# Antibody mutations at a strand-and-loop site of L-threonylcarbamoyladenylate synthase

This site on an archaeal L-threonylcarbamoyladenylate synthase mixes exposed hydrophobic side chains with charged residues and open backbone groups. An antibody Fv must cover the nonpolar surface while compensating polar groups for the water it displaces. All structures and binding effects here are computed, and none of these antibodies has been made or assayed.

Target sequence: MNGLPASAKGGAVFVYPTDTIYGLGCNASSEAAVKKIRRLKKRDKKPFSVIAPGKAWITKNCVVSKRAAAFIKNKLPGPYTVILPLKNKRCVAPSVTNGLETLGVRMPKHWFASVVAEAGVPFVTTSVNLSGGKPMTSLKDAERKVIEAADIVVYEGIKRGKPSKKIFFC

Starting Fv: VH: QVQLVQSGAEVKKPGSSVKVSCKASGYILSFYFTHWVRQAPGQGLEWMGIIDAAWDATYYNQRFKGRVTITADESTSTAYMELSSLRSEDTAVYYCARSGVPIGGLDYWGQGTLVTVSS VL: DIVMTQTPLSLSVTPGQPASISCRSSQSLLLNDGYTYLHWYLQKPGQSPQLLIYKVSNRASGVPDRFSGSGSGTDFTLKISRVEAEDVGVYYCMQSLSDPYTFGQGTKLEIK

The predicted pose of the binder on its target:
């Protein structure tokens, strides 16, 4: 997978595998790239979560309580979305949060997390399919318009995992 | 004007369930946390749990051992708290309250809903 | 669970006199973001609680300047410089550092 970290850093829109289901994502620091995803997710106003490039990024940019720190240390990487108050609202592009003061953060137990770590940027992670659609488990299940609009489609076969579990730390 | 308006008083039998609503106005529900706090007659305040409606994410006080469920419906700007397997010691006034990250405290409260559990 | 302990549990004060309420937490409420997550509420008779002071010393909107909060770490104080009749009720401290959020037992303020 040579060149994937450079493409991620440069703001390419990806359809990519995770430890659970396929995701749609881009460099979360690129407002232009995030807006591409917002246009594809038309009428879906749910907040985007991000794959963190590392645990240090989380503690630098988020409010991390003692319980949150223990969870991050012991349970990440893993099939979780950790919801944290933001300390640095500028750690992601404005369209990632749309004015929210919290961020969903992931570190998937999957090789794609290494692509994000090498790129050194937070990486948007949201569902491939539009609101009301089933998760993308294969290319046959995927929204055609989203696949056609993505700059890079990384496919590794059928993914039948459950969506990540949300863990709330306030 | 920020306002939280709760559903009316309820009288319940032991073993049943109650669902209290909390209608928010003057703000967008998803931009704040919604908490539930109860107060038994003549007693202090007990925190029950919290929801972040933007993430549909909840946390519950373990004292309730899975008897509490908190939900939110953004389309109606309404949060809900359901308490199951009711006991007489669940007789209390139930409050919803809001918080945000900048303040951190419970800056607006509903009027309270009296739930009476008696045979 | 973080235990919050208030003293006194009741207070009877002549109008115009000062009042002071203490709150102690079983562990520090300071987080590494530089904030201390301690709040004060007043519940007037027959009413819902209302926020008075957030993050130790910040007055909530509409709260008179005769109310002030101070403290650090585990020890906190709410002061009323001149008690008025409308200040009657039960005062609670609360921590929001760690779930579950917990309240002190309350301090009942009465006019003598």
């Amino acid at each position: 997978m040579n060149g994937l970290p450079a493409s991620a850093k440069g703001g390419a829109v990806f359809v990519y595998p995770t430890d659970t289901i396929y995701g749609l994502g881009c460099n979360a620091s690129s407002e232009a790239a995030v807006k591409k995803i917002r246009r594809l997710k038309k009428r879906d106003k749910k907040p985007f979560s991000v794959i963190a490039p590392g645990k240090a990024w989380i503690t630098k940019n988020c409010v991390v309580s003692k319980r949150a720190a223990a969870f991050i240390k012991n349970k990440l990487p893993g099939p979780y979305t950790v919801i944290l108050p933001l300390k640095n609202k500028r750690c992601v592009a404005p369209s990632v949060t749309n004015g929210l003061e919290t961020l969903g953060v992931r570190m998937p137990k999957h090789w794609f997390a290494s692509v994000v770590a090498e790129a050194g940027v937070p990486f948007v992670t949201t569902s491939v399919n539009l609101s009301g659609g089933k998760p993308m488990t294969s290319l046959k299940d995927a929204e055609r318009k989203v696949i056609e609009a993505a700059d890079i489609v990384v496919y590794e076969g059928i993914k039948r995992g459950k969506p990540s579990k949300k863990i709330f730390f306030c | 004007q920020v306002q939280l308006v709760q559903s009316g008083a309820e009288v319940k039998k032991p073993g049943s369930s109650v669902k209290v609503s909390c209608k928010a106005s003057g703000y967008i529900l998803s931009f704040y946390f919604t908490h539930w706090v109860r107060q038994a007659p003549g007693q202090g305040l007990e925190w029950m749990g919290i929801i972040d409606a933007a993430w549909d994410a909840t946390y519950y006080n373990q004292r309730f051992k899975g008897r509490v469920t908190i939900t939110a419906d953004e389309s109606t700007s309404t949060a809900y708290m359901e308490l199951s397997s009711l006991r007489s010691e669940d007789t209390a006034v139930y409050y919803c309250a809001r918080s945000g990250v900048p303040i951190g405290g419970l800056d607006y409260w509903g009027q309270g809903t009296l739930v009476t559990v008696s045979s | 669970d973080i235990v919050m302990t208030q003293t006194p549990l009741s207070l009877s004060v002549t109008p115009g006199q000062p009042a002071s309420i203490s709150c102690r937490s079983s562990q520090s409420l300071l987080l590494n973001d530089g904030y201390t997550y301690l709040h004060w509420y007043l519940q007037k008779p027959g009413q819902s609680p209302q926020l008075l002071i957030y993050k130790v010393s910040n007055r909530a909107s509409g709260v008179p300047d005769r109310f002030s909060g101070s403290g650090s770490g585990t020890d906190f104080t709410l002061k009323i410089s001149r008690v008025e009749a409308e200040d009657v009720g039960v005062y609670y401290c609360m921590q929001s550092l760690s779930d579950p959020y917990t309240f002190g037992q309350g301090t009942k303020l009465e006019i003598k």

Numbering is sequential along each chain and follows no antibody scheme. Antibody residues are labelled heavy-chain or light-chain, and all others belong to the target. Each step is compared with the current lead, initially the starting Fv.

## The L100 loop and the R67 helix

Step 1 makes heavy-chain F31R/light-chain D99Q. The phenylalanine rests on target L100, and the aspartate forms a salt bridge with R67. Predicted affinity rises sharply, and the pair is carried forward. The new arginine contacts G99 and hydrogen-bonds to the N98 backbone, while the glutamine holds R67 through hydrogen bonds, including one involving backbone. These bonds may outweigh the lost salt bridge, but neither mutation can be credited alone.

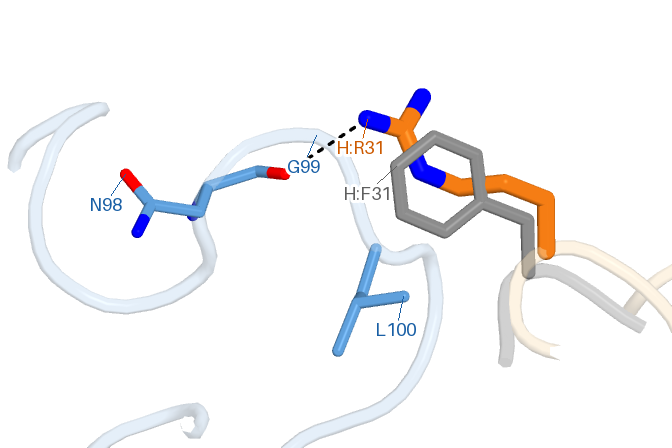
Heavy-chain F31R near N98, G99 and L100, with the old side chain gray, the new one orange and target residues blue. Here and below, any dashes link polar atoms that lie close in one sampled model; some don't hold up in repeat predictions, and the text doesn't count them.

Step 2, light-chain S98D, replaces a serine that only grazes target R67. The mutation is predicted to improve binding and joins the current lead. The aspartate lies against S65 and R67, hydrogen-bonding to the former and to the backbone of the latter. A carboxylate probably suits the hydrogen-bond donors at this end of the helix.

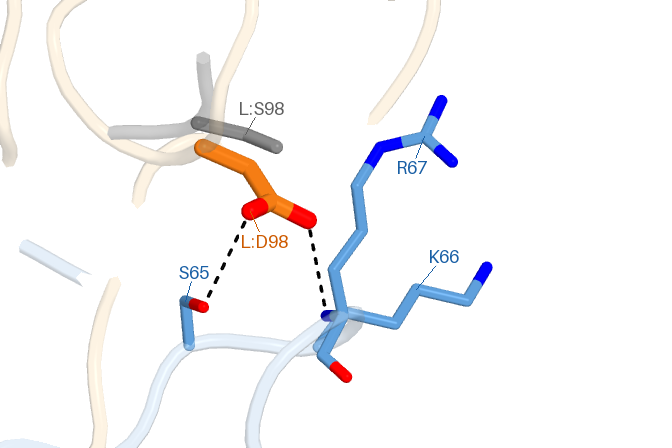
Light-chain S98D with target S65, K66 and R67.

In step 3, heavy-chain R31M/light-chain L97A alters the arginine against target G99 and a leucine that brushes S65 and C170. Predicted affinity rises, and both mutations are kept. Methionine covers G99 and L100, the alanine stays marginal, and light-chain N32 gains contact with V63 and V64. Either nonpolar cover for L100 or a better-seated light-chain loop could account for the gain.

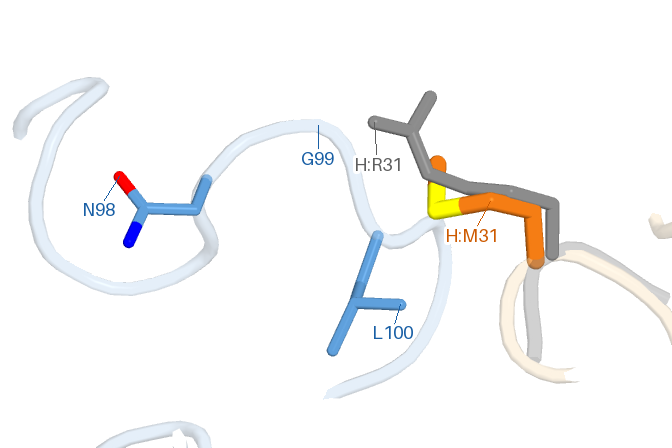
Heavy-chain R31M beside target N98, G99 and L100.

## The strand surface and its borders

Step 4 introduces heavy-chain I50Y/W55I. The isoleucine touches target F168. The tryptophan sits among P47, I83, L103 and G104, with a hydrogen bond to T102 and a backbone hydrogen bond to K166. Predicted affinity falls steeply, and the pair is dropped. The variant cannot be placed reliably on the target, so its contacts are unknown. Crowding by tyrosine and a poor fit of the branched, nonpolar isoleucine are both possible.

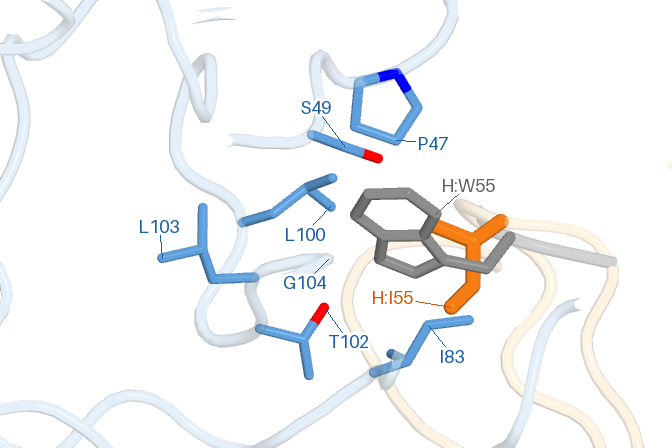
Heavy-chain W55I, overlaid on the earlier design's pose, with target P47, S49, I83, L100, T102, L103 and G104.

Step 5 changes the same tryptophan alone, with heavy-chain W55N. The mutation is predicted to be harmless but brings no gain, so tryptophan stays. Asparagine keeps the I83 contact and the bonds to T102 and K166 while giving up P47, L103 and G104. This suggests that the retained interactions matter more than the breadth of the ring.

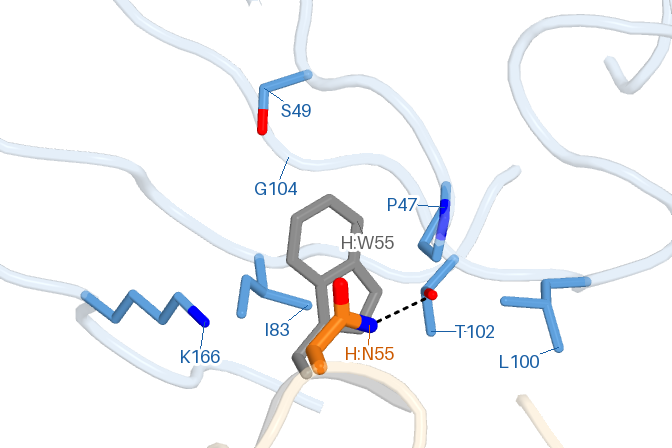
Heavy-chain W55N among target P47, S49, I83, L100, T102, G104 and K166.

Step 6, heavy-chain A54F/light-chain Y101W, enlarges an alanine on target L100 and a tyrosine hydrogen-bonded to the C170 backbone. The pair is predicted to impair binding and is not kept. Phenylalanine adds contacts with K46 and P47, while tryptophan touches C170 without the hydrogen bond. Heavy-chain contacts with G99 and P85 also disappear. The lost bond, or displacement by either larger ring, may be responsible.

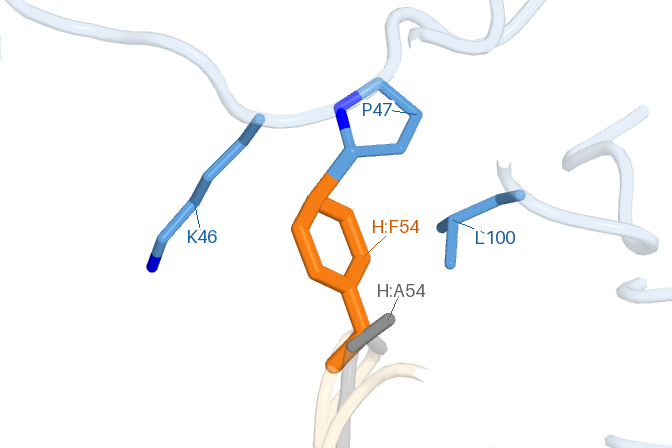
Heavy-chain A54F with target K46, P47 and L100.

## The light-chain loops and the E101 edge

Step 7 makes light-chain D98W/Q99L. The aspartate hydrogen-bonds to target S65 and the R67 backbone, and the glutamine to R67 and the C170 backbone. Predicted affinity falls, leaving the current lead in place. Tryptophan leans on K66, and leucine meets F168 while preserving the backbone bond to R67. The other hydrogen bonds vanish, as does a salt bridge between light-chain D1 and R67. Nonpolar contact seems a poor substitute for this polar network.

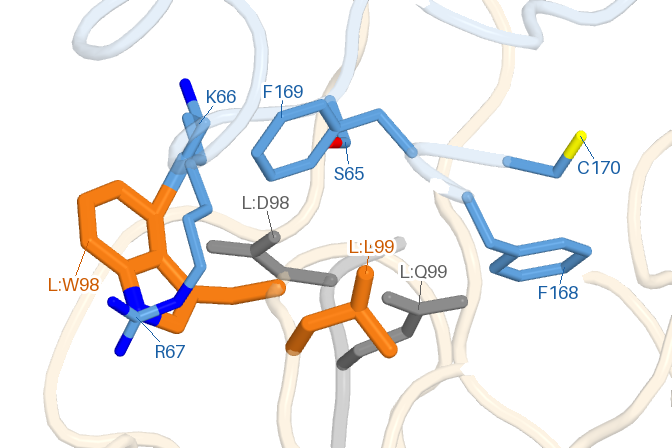
Light-chain D98W/Q99L with target S65, K66, R67, F168, F169 and C170.

In step 8, light-chain Y37L replaces a tyrosine at the fringe of target V63. Predicted affinity holds level, and the mutation is not adopted. Leucine makes no lasting contact with the target, so the ring probably contributes little directly.

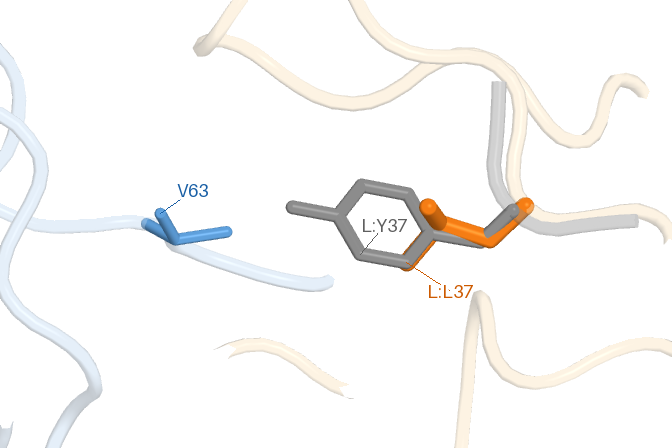
Light-chain Y37L near target V63.

Step 9, heavy-chain V101T/P102S, changes a valine against target P85 and E101 and a proline against E101. The pair is predicted to be neutral and is set aside. Threonine hydrogen-bonds to E101 but leaves P85, and serine scarcely reaches E101. The new bond may just offset the reduced packing.

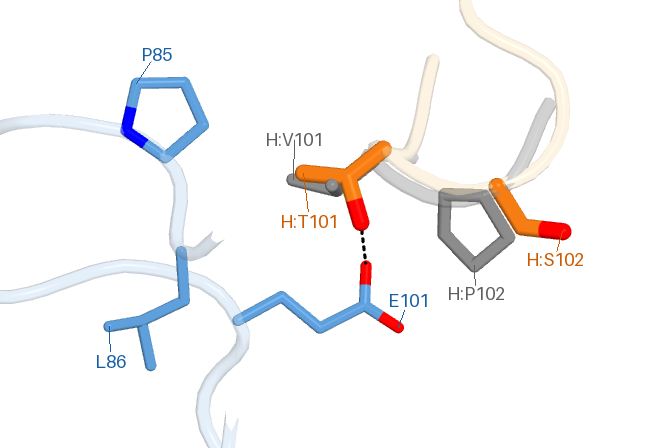
Heavy-chain V101T/P102S beside target P85, L86 and E101.

Step 10 lengthens the aspartate bonded to target S65 and R67, with light-chain D98E. Predicted binding is essentially unchanged, and aspartate remains. Glutamate lies along S65, K66 and R67 and hydrogen-bonds to the backbone of the latter two. Either acid appears able to engage the end of the helix.

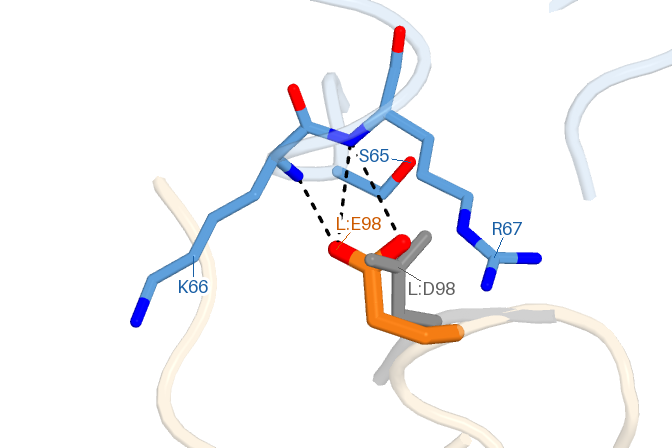
Light-chain D98E with target S65, K66 and R67.

Step 11 is light-chain N32Y. The asparagine hydrogen-bonds to the backbone of target T59, C62 and V64, nestles against V63 and V64, and has a backbone bond to K87. The mutation is predicted to be harmful and is discarded. Tyrosine contacts only A69. A compact amide can both donate and accept hydrogen bonds close to a backbone, an arrangement the bulky ring probably cannot reproduce.

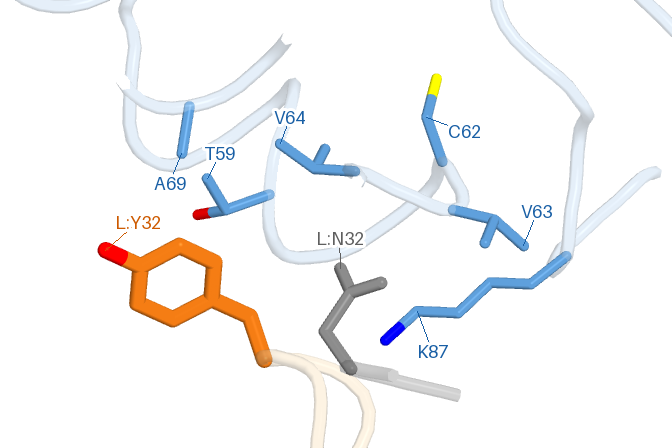
Light-chain N32Y with target T59, C62, V63, V64, A69 and K87.

In step 12, heavy-chain V101I/light-chain D33L alters the valine on target P85 and E101 and an aspartate against V63 and K87. Predicted affinity hardly moves, and neither mutation is retained. Both new residues keep the old partners, and isoleucine also reaches T102. These positions seem tolerant, with no evident need for a negative charge beside K87.

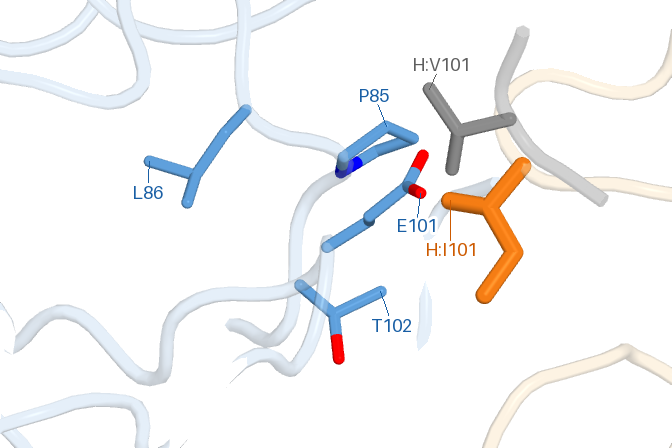
Heavy-chain V101I near target P85, L86, E101 and T102.

## Around R67 and F168

Step 13, light-chain Q99W, replaces the glutamine bonded to target R67 and the C170 backbone. Predicted affinity falls, so glutamine stays. Tryptophan keeps the backbone bond to R67 and spreads over F168, F169 and C170, but the C170 hydrogen bond is lost, along with heavy-chain contacts to L103 and P85. Consistent with the leucine in step 7, added hydrophobic surface apparently does not replace the amide.

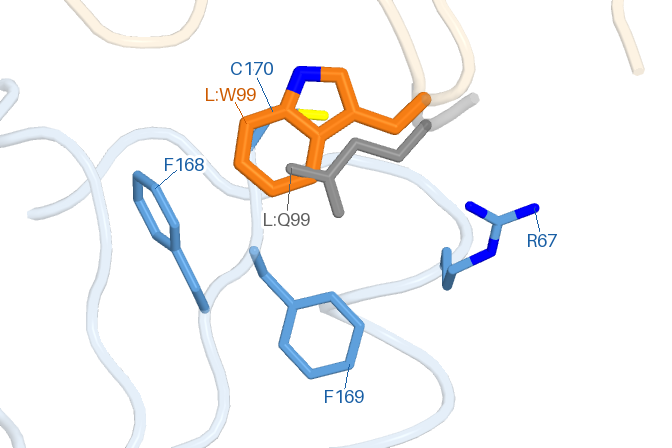
Light-chain Q99W with target R67, F168, F169 and C170.

Step 14 makes heavy-chain S30G/light-chain D98E. The serine skims target L100, and the aspartate bonds to S65 and R67. The pair is predicted to leave binding about the same and is not carried forward. Glycine remains peripheral, and glutamate again bonds to the K66 and R67 backbone. Target R67 loses its salt bridge with light-chain D1 but gains contact with heavy-chain Y59, changes that may balance.

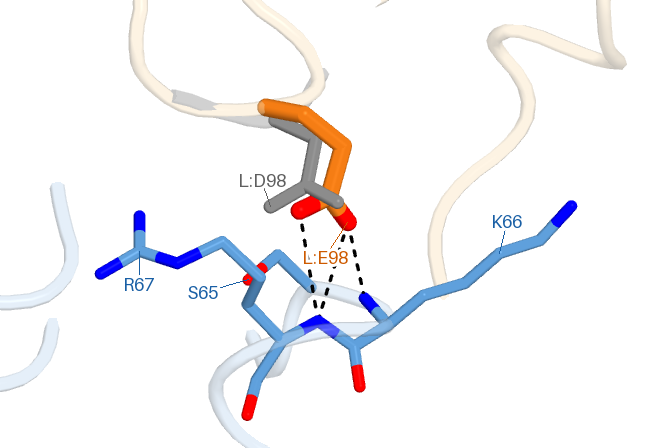
Light-chain D98E beside target S65, K66 and R67.

Step 15, heavy-chain D52S/P102S, changes an aspartate against target F168 and the proline against E101. The pair is predicted to be helpful, and this variant becomes the current lead. Heavy-chain S52 still touches F168 and heavy-chain S102 hardly meets E101, so the contacts do not explain the gain. Removing a charge beside an aromatic ring may lower the cost of shedding water. The neutral result in step 9, which includes the same proline mutation, fits that reading, but neither mutation is tested alone.

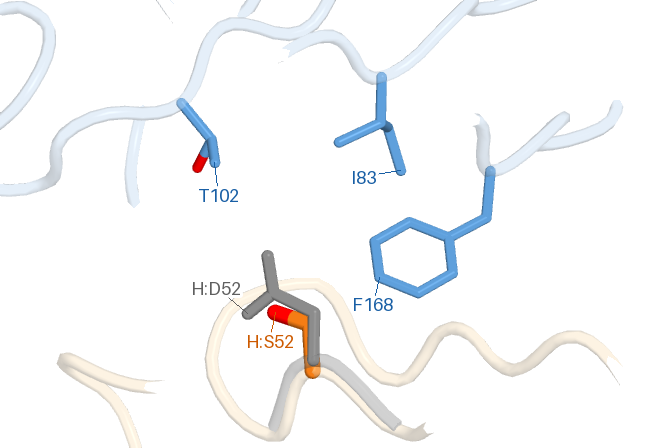
Heavy-chain D52S with target I83, T102 and F168.

## The interface as a whole

The best design overall comes from step 15 and has much higher predicted affinity than the start, with a confidently modelled interface. It carries heavy-chain F31M/D52S/P102S and light-chain L97A/S98D/D99Q.

Final Fv: VH: QVQLVQSGAEVKKPGSSVKVSCKASGYILSMYFTHWVRQAPGQGLEWMGIISAAWDATYYNQRFKGRVTITADESTSTAYMELSSLRSEDTAVYYCARSGVSIGGLDYWGQGTLVTVSS VL: DIVMTQTPLSLSVTPGQPASISCRSSQSLLLNDGYTYLHWYLQKPGQSPQLLIYKVSNRASGVPDRFSGSGSGTDFTLKISRVEAEDVGVYYCMQSADQPYTFGQGTKLEIK

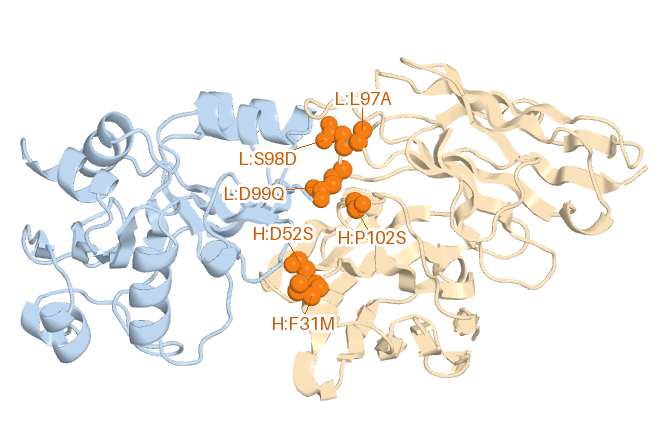
The final complex, with the target pale blue, the antibody pale orange and side chains that differ from the start as orange spheres.

On the light chain, the predictions favor polar side chains that bond to target backbone: asparagine at 32 for the T59 to V64 stretch, either acid at 98 for the end of the R67 helix, and glutamine at 99 for C170. Light-chain Y101 also bonds to C170, though its contribution is not isolated.

On the heavy chain, the favored design places methionine at 31 and alanine at 54 against target L100, and surrounds F168 with phenylalanine at 33, isoleucine at 50, serine at 52 and alanine at 57. Heavy-chain position 55 accepts tryptophan or asparagine, both of which touch I83 and hydrogen-bond to T102. Heavy-chain position 101 and light-chain positions 33 and 37 tolerate the substitutions tried.

Above all, the predictions disfavor trading backbone-bonding side chains for bulky hydrophobic ones, even when the replacement touches more of the target.